A binder for this site on the Acinetobacter winged helix-turn-helix transcriptional regulator has to satisfy mixed chemistry. The surface is mostly helical, with methionine, phenylalanine and leucine side chains lying among acidic and basic ones, so covering the nonpolar patches also means approaching charges.

Target sequence: MSTYTEIFDMMIFTLSQFAQSGKALNTKEIQNLLDVSQRTAQRICKELNESGWLEYRKVGREKLYSASVKTKELFKVAL

Starting antibody Fv: VH: EVQLVESGGGLVQPGRSLRLSCTASGFNIGLFEMSWVRQAPGKGLEWVAEIRNIQGIIHTEYAESVKGRFTISRDDSKSIVYLQMNSLRTEDTALYYCTRNTQLYSKVLGGFSKAMKVWGKGTTVTVSS VL: DIQMTQSPSSVSASVGDRVTITCRASQSVSSELNWYQQKPGKAPKLLIYAASSLRSGVPSRFSGSGSGTDFTLTISSLQPEDFASYFCQQIYSLPYTFGGGTKVEME

Computed backbone of the complex, before any changes:
């Protein structure tokens, strides 16, 4: 199994869940959603934010992630 | 700590109603498909119902044996899933489990697959004259 | 509905034995098959998902194989804590039917 395919699958699933839920999620909620370690959840969210797929706002010490416009547009067509 | 705790079971007469509750803690139930599974005494497992939220729209599904009699619902603000059981029959006697469906990544499959990863301890419903 | 036929219904085995449990679907379920362990008085626990993927924390002596209609759960060297009932479940199509279960008990 290709490592690139695994990473791609994980990223696409993550984006689909943000688009499907329509909610802002902290990293613990994302960790539970993906069933991954805290470190993995944080890295996924960080990389997706840096690539423009997720945005976030700070609430206290937490980051609340949500789908960016780019993500919403992508999944709107597919639905 | 992720937990599910069922309550509301008891002894009831046939034809009566009962409402089960499943209280979730440690996770946001709004993000997950939730299900009820029952197990009659000394018997195997039977899927009963599921509830999911897709973009604000609630979807429910039922086993044929309970369709029209049971209603699954959720209150996400209270982290509770309900099973309203009407017109109960003796064959509804079982231990009722609440479960959380989780999408799990499989390297072998090359994708995600659904599984009942989190289970409660169950609540017993006995329907008897 | 997809019927899940599990065999054997019970097996008597000793610690160290290799135990094989089979599950047959009445129609193809692709690889959408899960295995659960249930000890008396306890809730089921997920062991294997997607036919062959081990849940994190499950000992490597457990393995699953198969696709389509024929599936196998294998315990390579039975341990004392493995005496339990085992259930397969298809999640390919509603209703998500379970197999009838296999009780693994001490000889």
């Amino acid at each position: 199994m290709s490592t690139y395919t695994e990473i791609f699958d994980m990223m696409i699933f993550t984006l689909s869940q943000f688009a499907q839920s329509g909610k802002a999620l902290n990293t613990k909620e994302i960790q539970n959603l993906l069933d991954v370690s805290q470190r993995t959840a944080q890295r996924i969210c960080k990389e997706l934010n840096e690539s423009g797929w997720l945005e976030y706002r700070k609430v206290g010490r937490e980051k609340l992630y949500s789908a960016s416009v780019k993500t919403k547009e992508l999944f709107k067509v597919a639905l | 700590e992720v937990q599910l705790v069922e309550s509301g079971g008891g002894l009831v007469q046939p034809g009566r109603s009962l409402r089960l509750s499943c209280t979730a803690s440690g996770f946001n139930i709004g993000l997950f498909e939730m299900s009820w599974v029952r197990q009659a005494p000394g018997k195997g497992l039977e899927w009963v119902a599921e509830i999911r939220n897709i973009q604000g729209i609630i979807h429910t599904e039922y086993a044929e044996s309970v369709k029209g009699r049971f209603t699954i619902s959720r209150d996400d603000s209270k982290s509770i899933v309900y099973l309203q059981m009407n017109s109960l029959r003796t064959e509804d006697t079982a231990l009722y489990y609440c479960t959380r469906n989780t999408q799990l990544y499989s390297k072998v499959l090359g994708g995600f697959s659904k599984a009942m990863k989190v289970w409660g301890k169950g609540t017993t419903v006995t329907v008897s004259s | 509905d997809i019927q899940m036929t599990q065999s054997p219904s019970s097996v008597s085995a000793s610690v160290g034995d290799r135990v094989t449990i089979t599950c047959r679907a009445s129609q193809s379920v692709s690889s959408e098959l899960n295995w659960y362990q249930q000890k008396p008085g306890k809730a089921p626990k997920l062991l294997i998902y997607a036919a062959s993927s081990l849940r994190s924390g499950v000992p490597s002596r457990f393995s699953g194989s198969g696709s389509g209609t024929d599936f196998t759960l294998t315990i390579s060297s039975l341990q004392p804590e493995d005496f339990a009932s085992y259930f397969c479940q298809q999640i390919y199509s509603l209703p998500y039917t379970f197999g009838g279960g296999t009780k693994v008990e001490m000889e």

All structures and binding effects here are model predictions, and experiments could show something different. HC and LC mark the antibody's heavy and light chains, numbered sequentially along each rather than by an antibody scheme. Each variant is built on the current lead, initially the starting Fv, and compared with it. Substitutions carry forward only where stated.

## Variant 1: HC F112V

HC Phe112, in CDR-H3, rests against target Asp9, Met10 and Phe13. With valine in its place, predicted affinity falls. The variant has no reliable bound structure, but a short, branched side chain probably cannot cover the surface that the ring does.

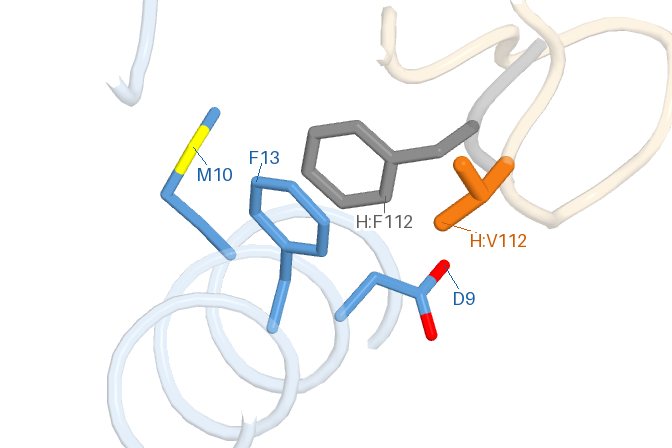
HC F112V is laid onto the earlier pose near target Asp9, Met10 and Phe13, with the old side chain gray, the new one orange and target residues blue. These views use one predicted model apiece and draw its polar contacts as dashes; some don't hold up in repeat predictions, and the text doesn't count them.

## Variant 2: HC L109F and F112L

Here leucine replaces the same ring, while HC Leu109, a CDR-H3 residue with no consistent target contact, becomes phenylalanine. The pair is predicted to impair binding. The pose is too uncertain to assign contacts, though a ring added nearby apparently cannot make up for the one removed.

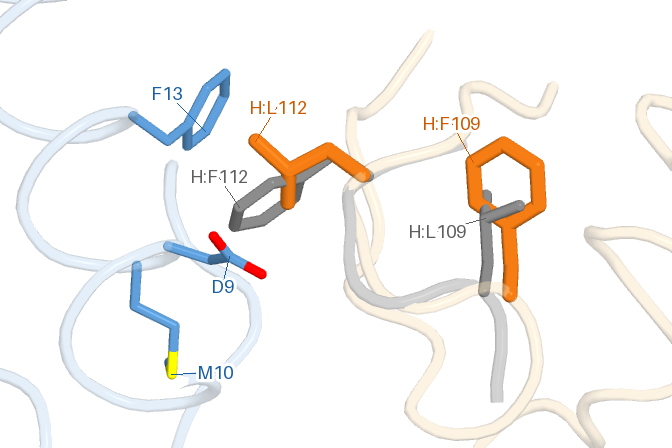
HC L109F and F112L are shown with target Asp9, Met10 and Phe13.

## Variant 3: HC L31D and Y105L

HC Leu31 in CDR-H1 touches target Leu25. HC Tyr105 in CDR-H3 lies against target Glu6, Asp9 and Met10, and hydrogen-bonds to that aspartate. Predicted affinity falls when both are replaced, and no dependable pose emerges. Putting a carboxylate against leucine could be costly, but the two effects cannot be separated.

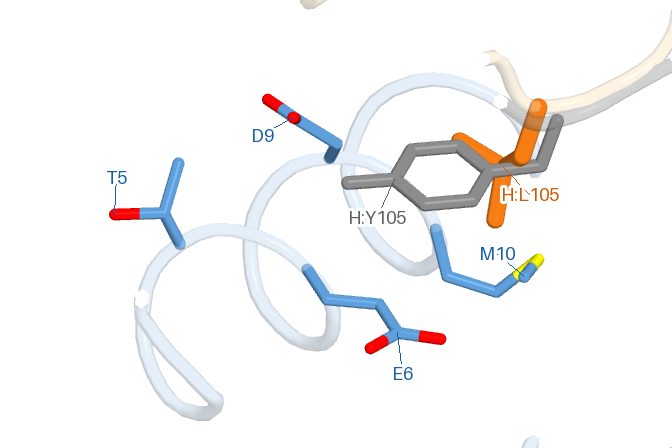
HC Y105L is superimposed on the earlier pose beside target Thr5, Glu6, Asp9 and Met10.

## Variant 4: HC N28F and F112V

HC Asn28 in CDR-H1 hydrogen-bonds to target Glu29. Changing it to phenylalanine, together with the valine substitution at HC Phe112, is predicted to impair binding. The bound geometry is again uncertain. Since F112V is unfavorable alone, this says little about N28F.

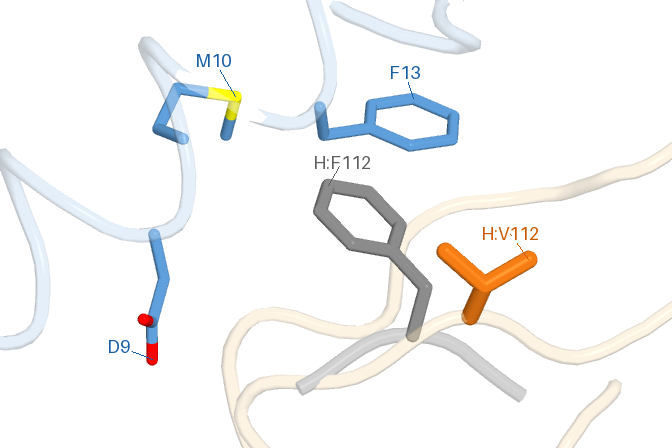
HC F112V appears with target Asp9, Met10 and Phe13.

## Variant 5: HC Q55N and K107R

HC Gln55 in CDR-H2 sits against target Gln20, and their backbones share a hydrogen bond. HC Lys107 in CDR-H3 forms a salt bridge with target Glu6. After these conservative substitutions, predicted affinity is about unchanged, and the current lead stays.

Arginine keeps the bridge, while asparagine only grazes target Ala19 and Gln20. A new salt bridge between HC Glu1 and target Lys28 may offset the lost contact.

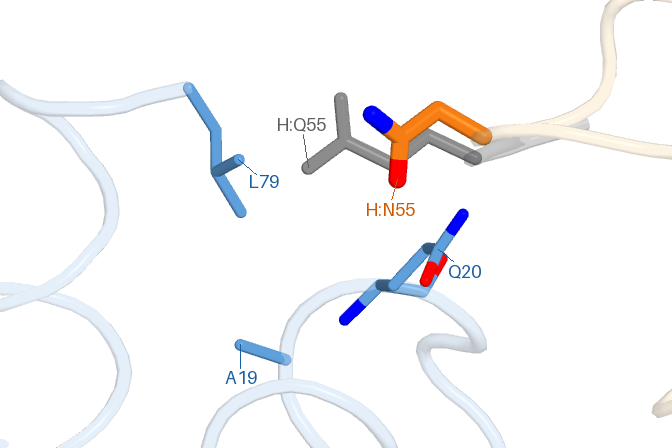
HC Q55N is drawn with target Ala19, Gln20 and Leu79.

## Variant 6: HC N53E and G110R

HC Asn53 in CDR-H2 only brushes target Gln20, and HC Gly110 in CDR-H3 scarcely reaches target Met1 and Asp9. With charged residues at both positions, predicted affinity rises sharply. This becomes the current lead, and both substitutions carry forward.

HC Glu53 forms a salt bridge with target Lys23, while HC Arg110 bridges to target Asp9 and lies against Thr5. Elsewhere, HC Leu31 gains contact with target Glu29, and HC Thr102 with target Asp35. Pairing opposite charges at two underused positions probably drives the gain, even though framework HC Arg74 now sits near the like-charged target Lys23.

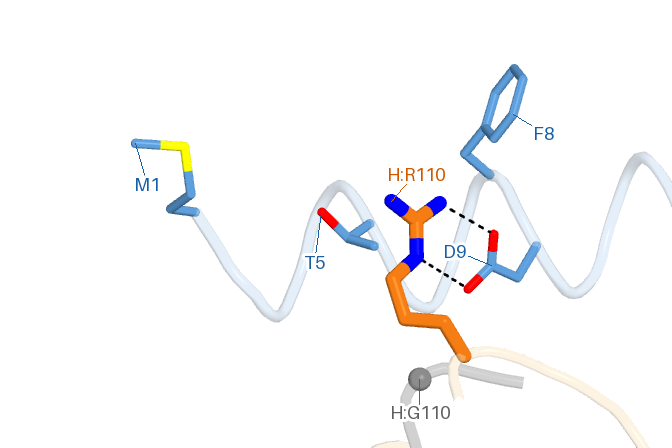
HC G110R is shown beside target Met1, Thr5, Phe8 and Asp9.

## Variant 7: HC F27D

In the current lead, HC Phe27 of CDR-H1 makes only glancing contact with target Asn32. Aspartate here is predicted to impair binding. It touches and hydrogen-bonds to Asn32, but the backbone hydrogen bond from HC Gly26 to that residue disappears, as does the contact between HC Thr102 and target Asp35. The ring may help hold the loop in shape.

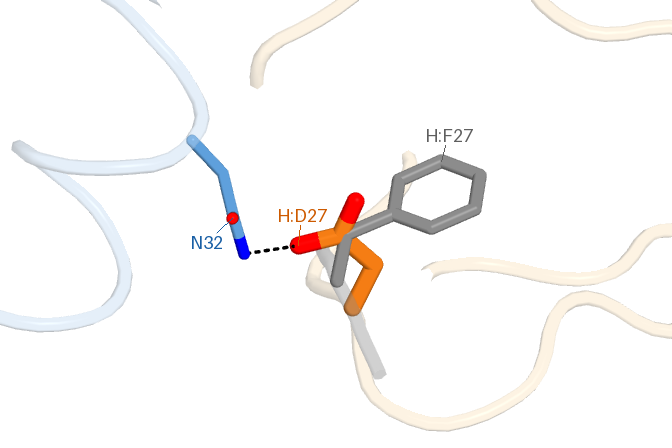
HC F27D is pictured with target Asn32.

## Variant 8: HC R110Y

Tyrosine replaces HC Arg110, which touches target Thr5 and pairs with Asp9. Predicted affinity falls. The ring preserves the Thr5 contact, and HC Lys107 gains packing against target Glu6, but the bridge to Asp9 is gone. Bulk seems a poor substitute for positive charge here.

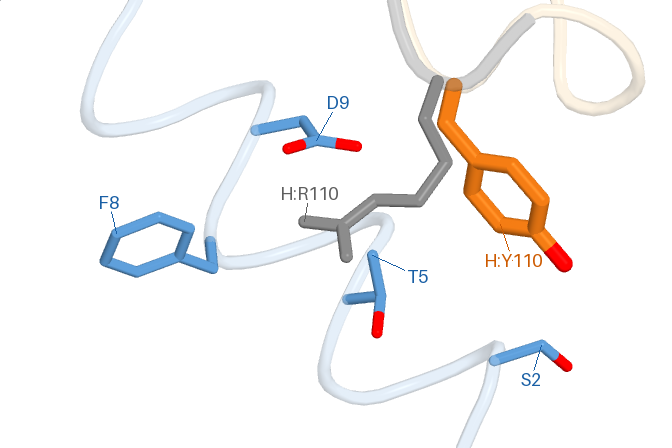
HC R110Y appears among target Ser2, Thr5, Phe8 and Asp9.

## Variant 9: LC Y96W

LC Tyr96 in CDR-L3 has no persistent contact with the target. Tryptophan leaves predicted affinity essentially level and is not kept. It makes no steady contact either, which probably explains the indifference, although HC Asn28 picks up packing against target Glu29.

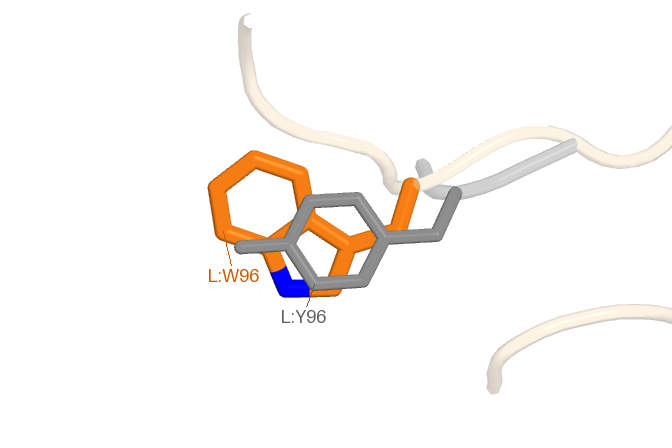
LC Y96W is shown with no target residue close enough to draw.

## Variant 10: HC R110A

This substitution trims HC Arg110, the partner of target Thr5 and Asp9, to a methyl group. It is predicted to impair binding. Alanine hardly reaches Asp9, and HC Leu31 loses contact with target Glu29. Together with the tyrosine result, this suggests that arginine's reach and charge both contribute.

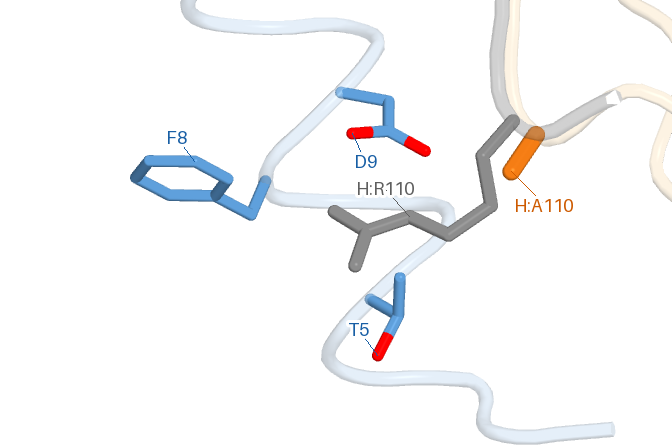
HC R110A is drawn beside target Thr5, Phe8 and Asp9.

## Variant 11: HC R110G and F112W

HC Arg110, bridged to target Asp9, returns to glycine, while HC Phe112, now against target Met10 and Phe13, becomes tryptophan. Predicted affinity falls for the pair. Tryptophan keeps both neighbors, but glycine merely skims target Met1 and Asp9. HC Leu31 also loses target Glu29, and HC Tyr105 loses target Met10. The missing salt bridge is probably part of the cost.

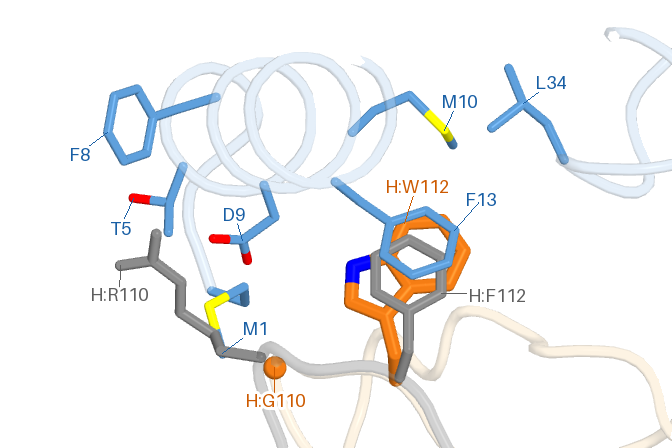
HC R110G and F112W are shown with target residues including Thr5, Asp9, Met10 and Phe13.

## Variant 12: HC F112W

Now tryptophan alone replaces HC Phe112 against target Met10 and Phe13. The substitution is predicted to impair binding. The same partners remain, so the contacts do not explain the result; perhaps the larger ring fits less comfortably.

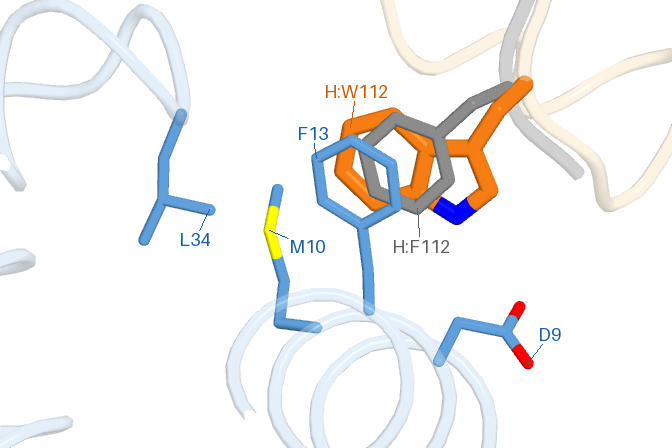
HC F112W appears with target Asp9, Met10, Phe13 and Leu34.

## Variant 13: HC L31D and R100T

HC Leu31 lies against target Leu25 and Glu29, while HC Arg100 in CDR-H3 just brushes target Asn32. Replacing both makes predicted affinity fall steeply, with no trustworthy pose. Aspartate would face a nonpolar residue and a like charge, a plausible penalty in both variants containing L31D. Neither isolates it, however, and the arginine may support its own loop.

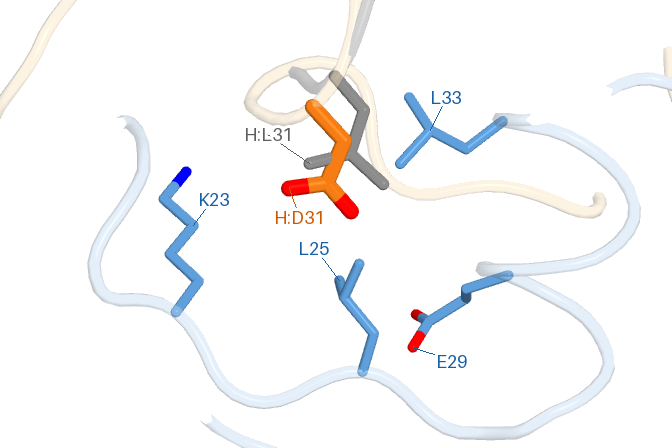
HC L31D is pictured with target Lys23, Leu25, Glu29 and Leu33.

## Variant 14: HC F27Y and F32S

Two CDR-H1 rings change: HC Phe27, which grazes target Asn32, and HC Phe32, which covers target Asn32 and Leu33. The combination is predicted to impair binding severely.

Tyrosine settles against Asn32, but serine makes no lasting contact. HC Asn28 and Leu31 both lose their interactions with target Glu29, and HC Thr102 leaves target Asp35. Removing the ring at HC position 32 is the likelier cause, though it is not tested alone.

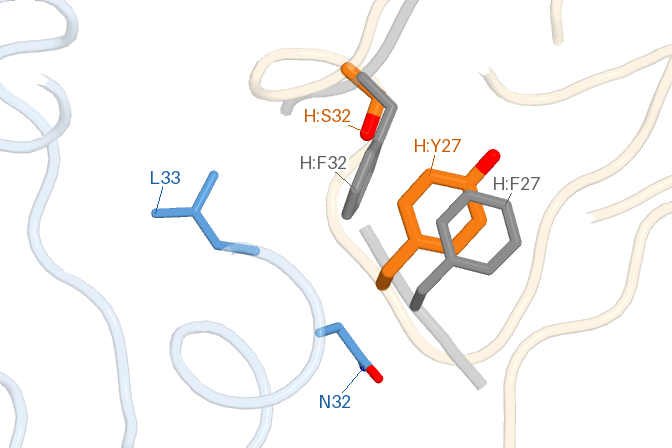
HC F27Y and F32S are drawn with target Asn32 and Leu33.

## Variant 15: HC F112L

Leucine, this time by itself, replaces HC Phe112 on target Met10 and Phe13. Predicted affinity falls a long way. Only the Phe13 contact survives, suggesting that hydrophobicity is insufficient without a ring broad enough to span both residues.

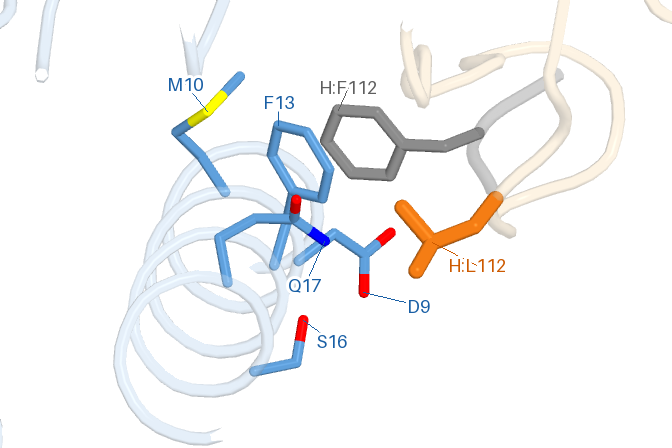
HC F112L is shown near target Asp9, Met10, Phe13, Ser16 and Gln17.

## Variant 16: HC G26E and L104K

HC Gly26 in CDR-H1 hydrogen-bonds through its backbone to target Asn32, and HC Leu104 in CDR-H3 rests on target Asp35. Adding charges at both is predicted to impair binding greatly.

Glutamate keeps the backbone bond and bridges to target Lys28, and lysine bridges to Asp35, while HC Tyr105 loses target Met10. These contacts hardly explain so large a drop. Stripping water from the charges, or losing glycine's backbone freedom, may cost more than the bridges return.

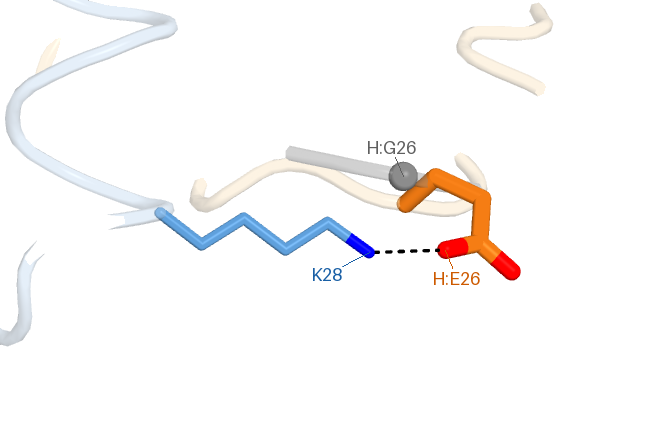
HC G26E appears beside target Lys28.

## Variant 17: HC G30S and Y105E

HC Gly30 in CDR-H1 lightly touches target Lys23, while HC Tyr105 contacts target Glu6, Asp9 and Met10 and hydrogen-bonds to Asp9. Predicted affinity rises with the two substitutions, and both pass into the current lead.

Serine still only grazes Lys23, and glutamate scarcely meets Glu6 and Met10, so their own contacts offer no clear reason. The benefit may be indirect, since HC Asn28 gains packing against target Glu29, and HC Leu31 against target Lys23. Neither substitution can be credited alone.

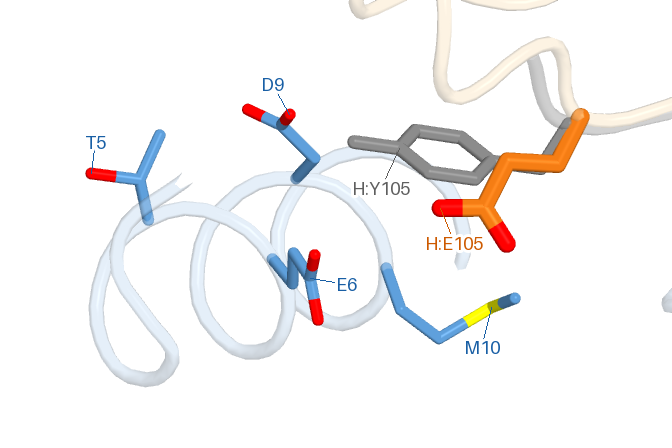
HC Y105E is drawn with target Thr5, Glu6, Asp9 and Met10.

## Variant 18: HC S113Y

HC Ser113 in CDR-H3 has no stable target contact. Tyrosine there is predicted to improve binding, making this the current lead. It has no stable contact either, but neighboring HC Phe112 regains packing against target Asp9, so it may act by adjusting the loop. The gain comes despite HC Glu105 approaching the like charge of Asp9.

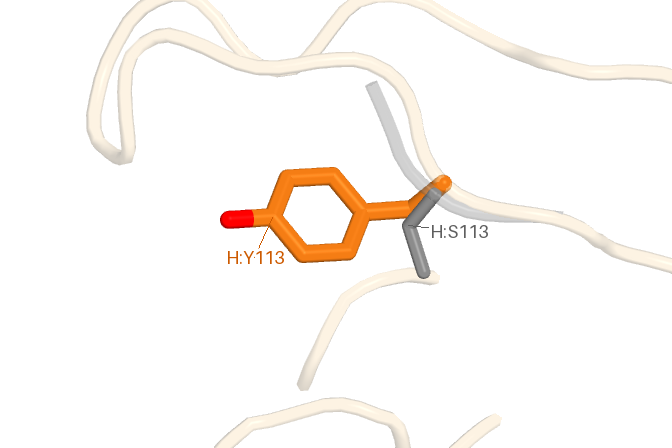
HC S113Y is shown without target residues, as none lies close enough.

## What the predictions favor

The best design overall is variant 18, which carries HC G30S, N53E, Y105E, G110R and S113Y. Its predicted affinity is far above that of the start, and its interface is modelled with confidence.

Final sequence: VH: EVQLVESGGGLVQPGRSLRLSCTASGFNISLFEMSWVRQAPGKGLEWVAEIREIQGIIHTEYAESVKGRFTISRDDSKSIVYLQMNSLRTEDTALYYCTRNTQLESKVLRGFYKAMKVWGKGTTVTVSS VL: DIQMTQSPSSVSASVGDRVTITCRASQSVSSELNWYQQKPGKAPKLLIYAASSLRSGVPSRFSGSGSGTDFTLTISSLQPEDFASYFCQQIYSLPYTFGGGTKVEME

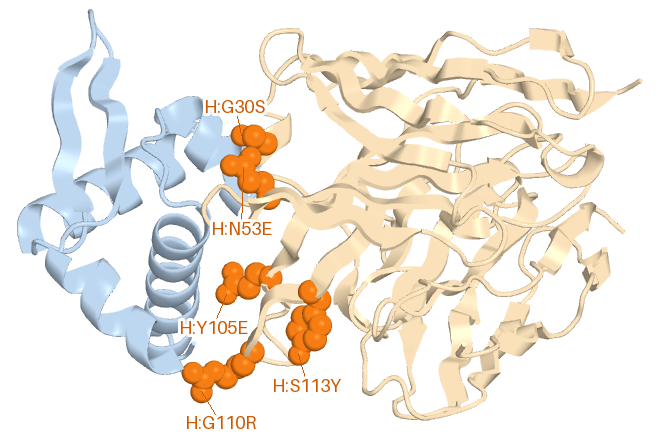
The final complex has the target in pale blue and the binder in pale orange, with side chains that differ from the start as orange spheres.

The predictions favor a heavy-chain interface that combines nonpolar packing with selected charge pairs. The clearest preferences are phenylalanine at HC 112, spanning target Met10 and Phe13, and arginine at HC 110, reaching target Asp9. Evidence from paired substitutions also supports glutamate at HC 53 opposite target Lys23, leucine at HC 31 on target Leu25, and phenylalanine at HC 32 on target Asn32 and Leu33.

The favored design keeps HC Gly26 and Phe27 beside target Asn32, and HC Leu104 and Lys117 on target Asp35. Tyrosine is preferred at HC 113, whereas the ring at HC 105 is dispensable, at least alongside G30S.

The predictions argue against shrinking or enlarging HC Phe112, neutralizing HC Arg110, or replacing the nonpolar CDR-H1 residues with small polar or acidic ones. They also discourage choosing a substitution just because it adds a hydrogen bond or salt bridge, since either can accompany lower predicted affinity.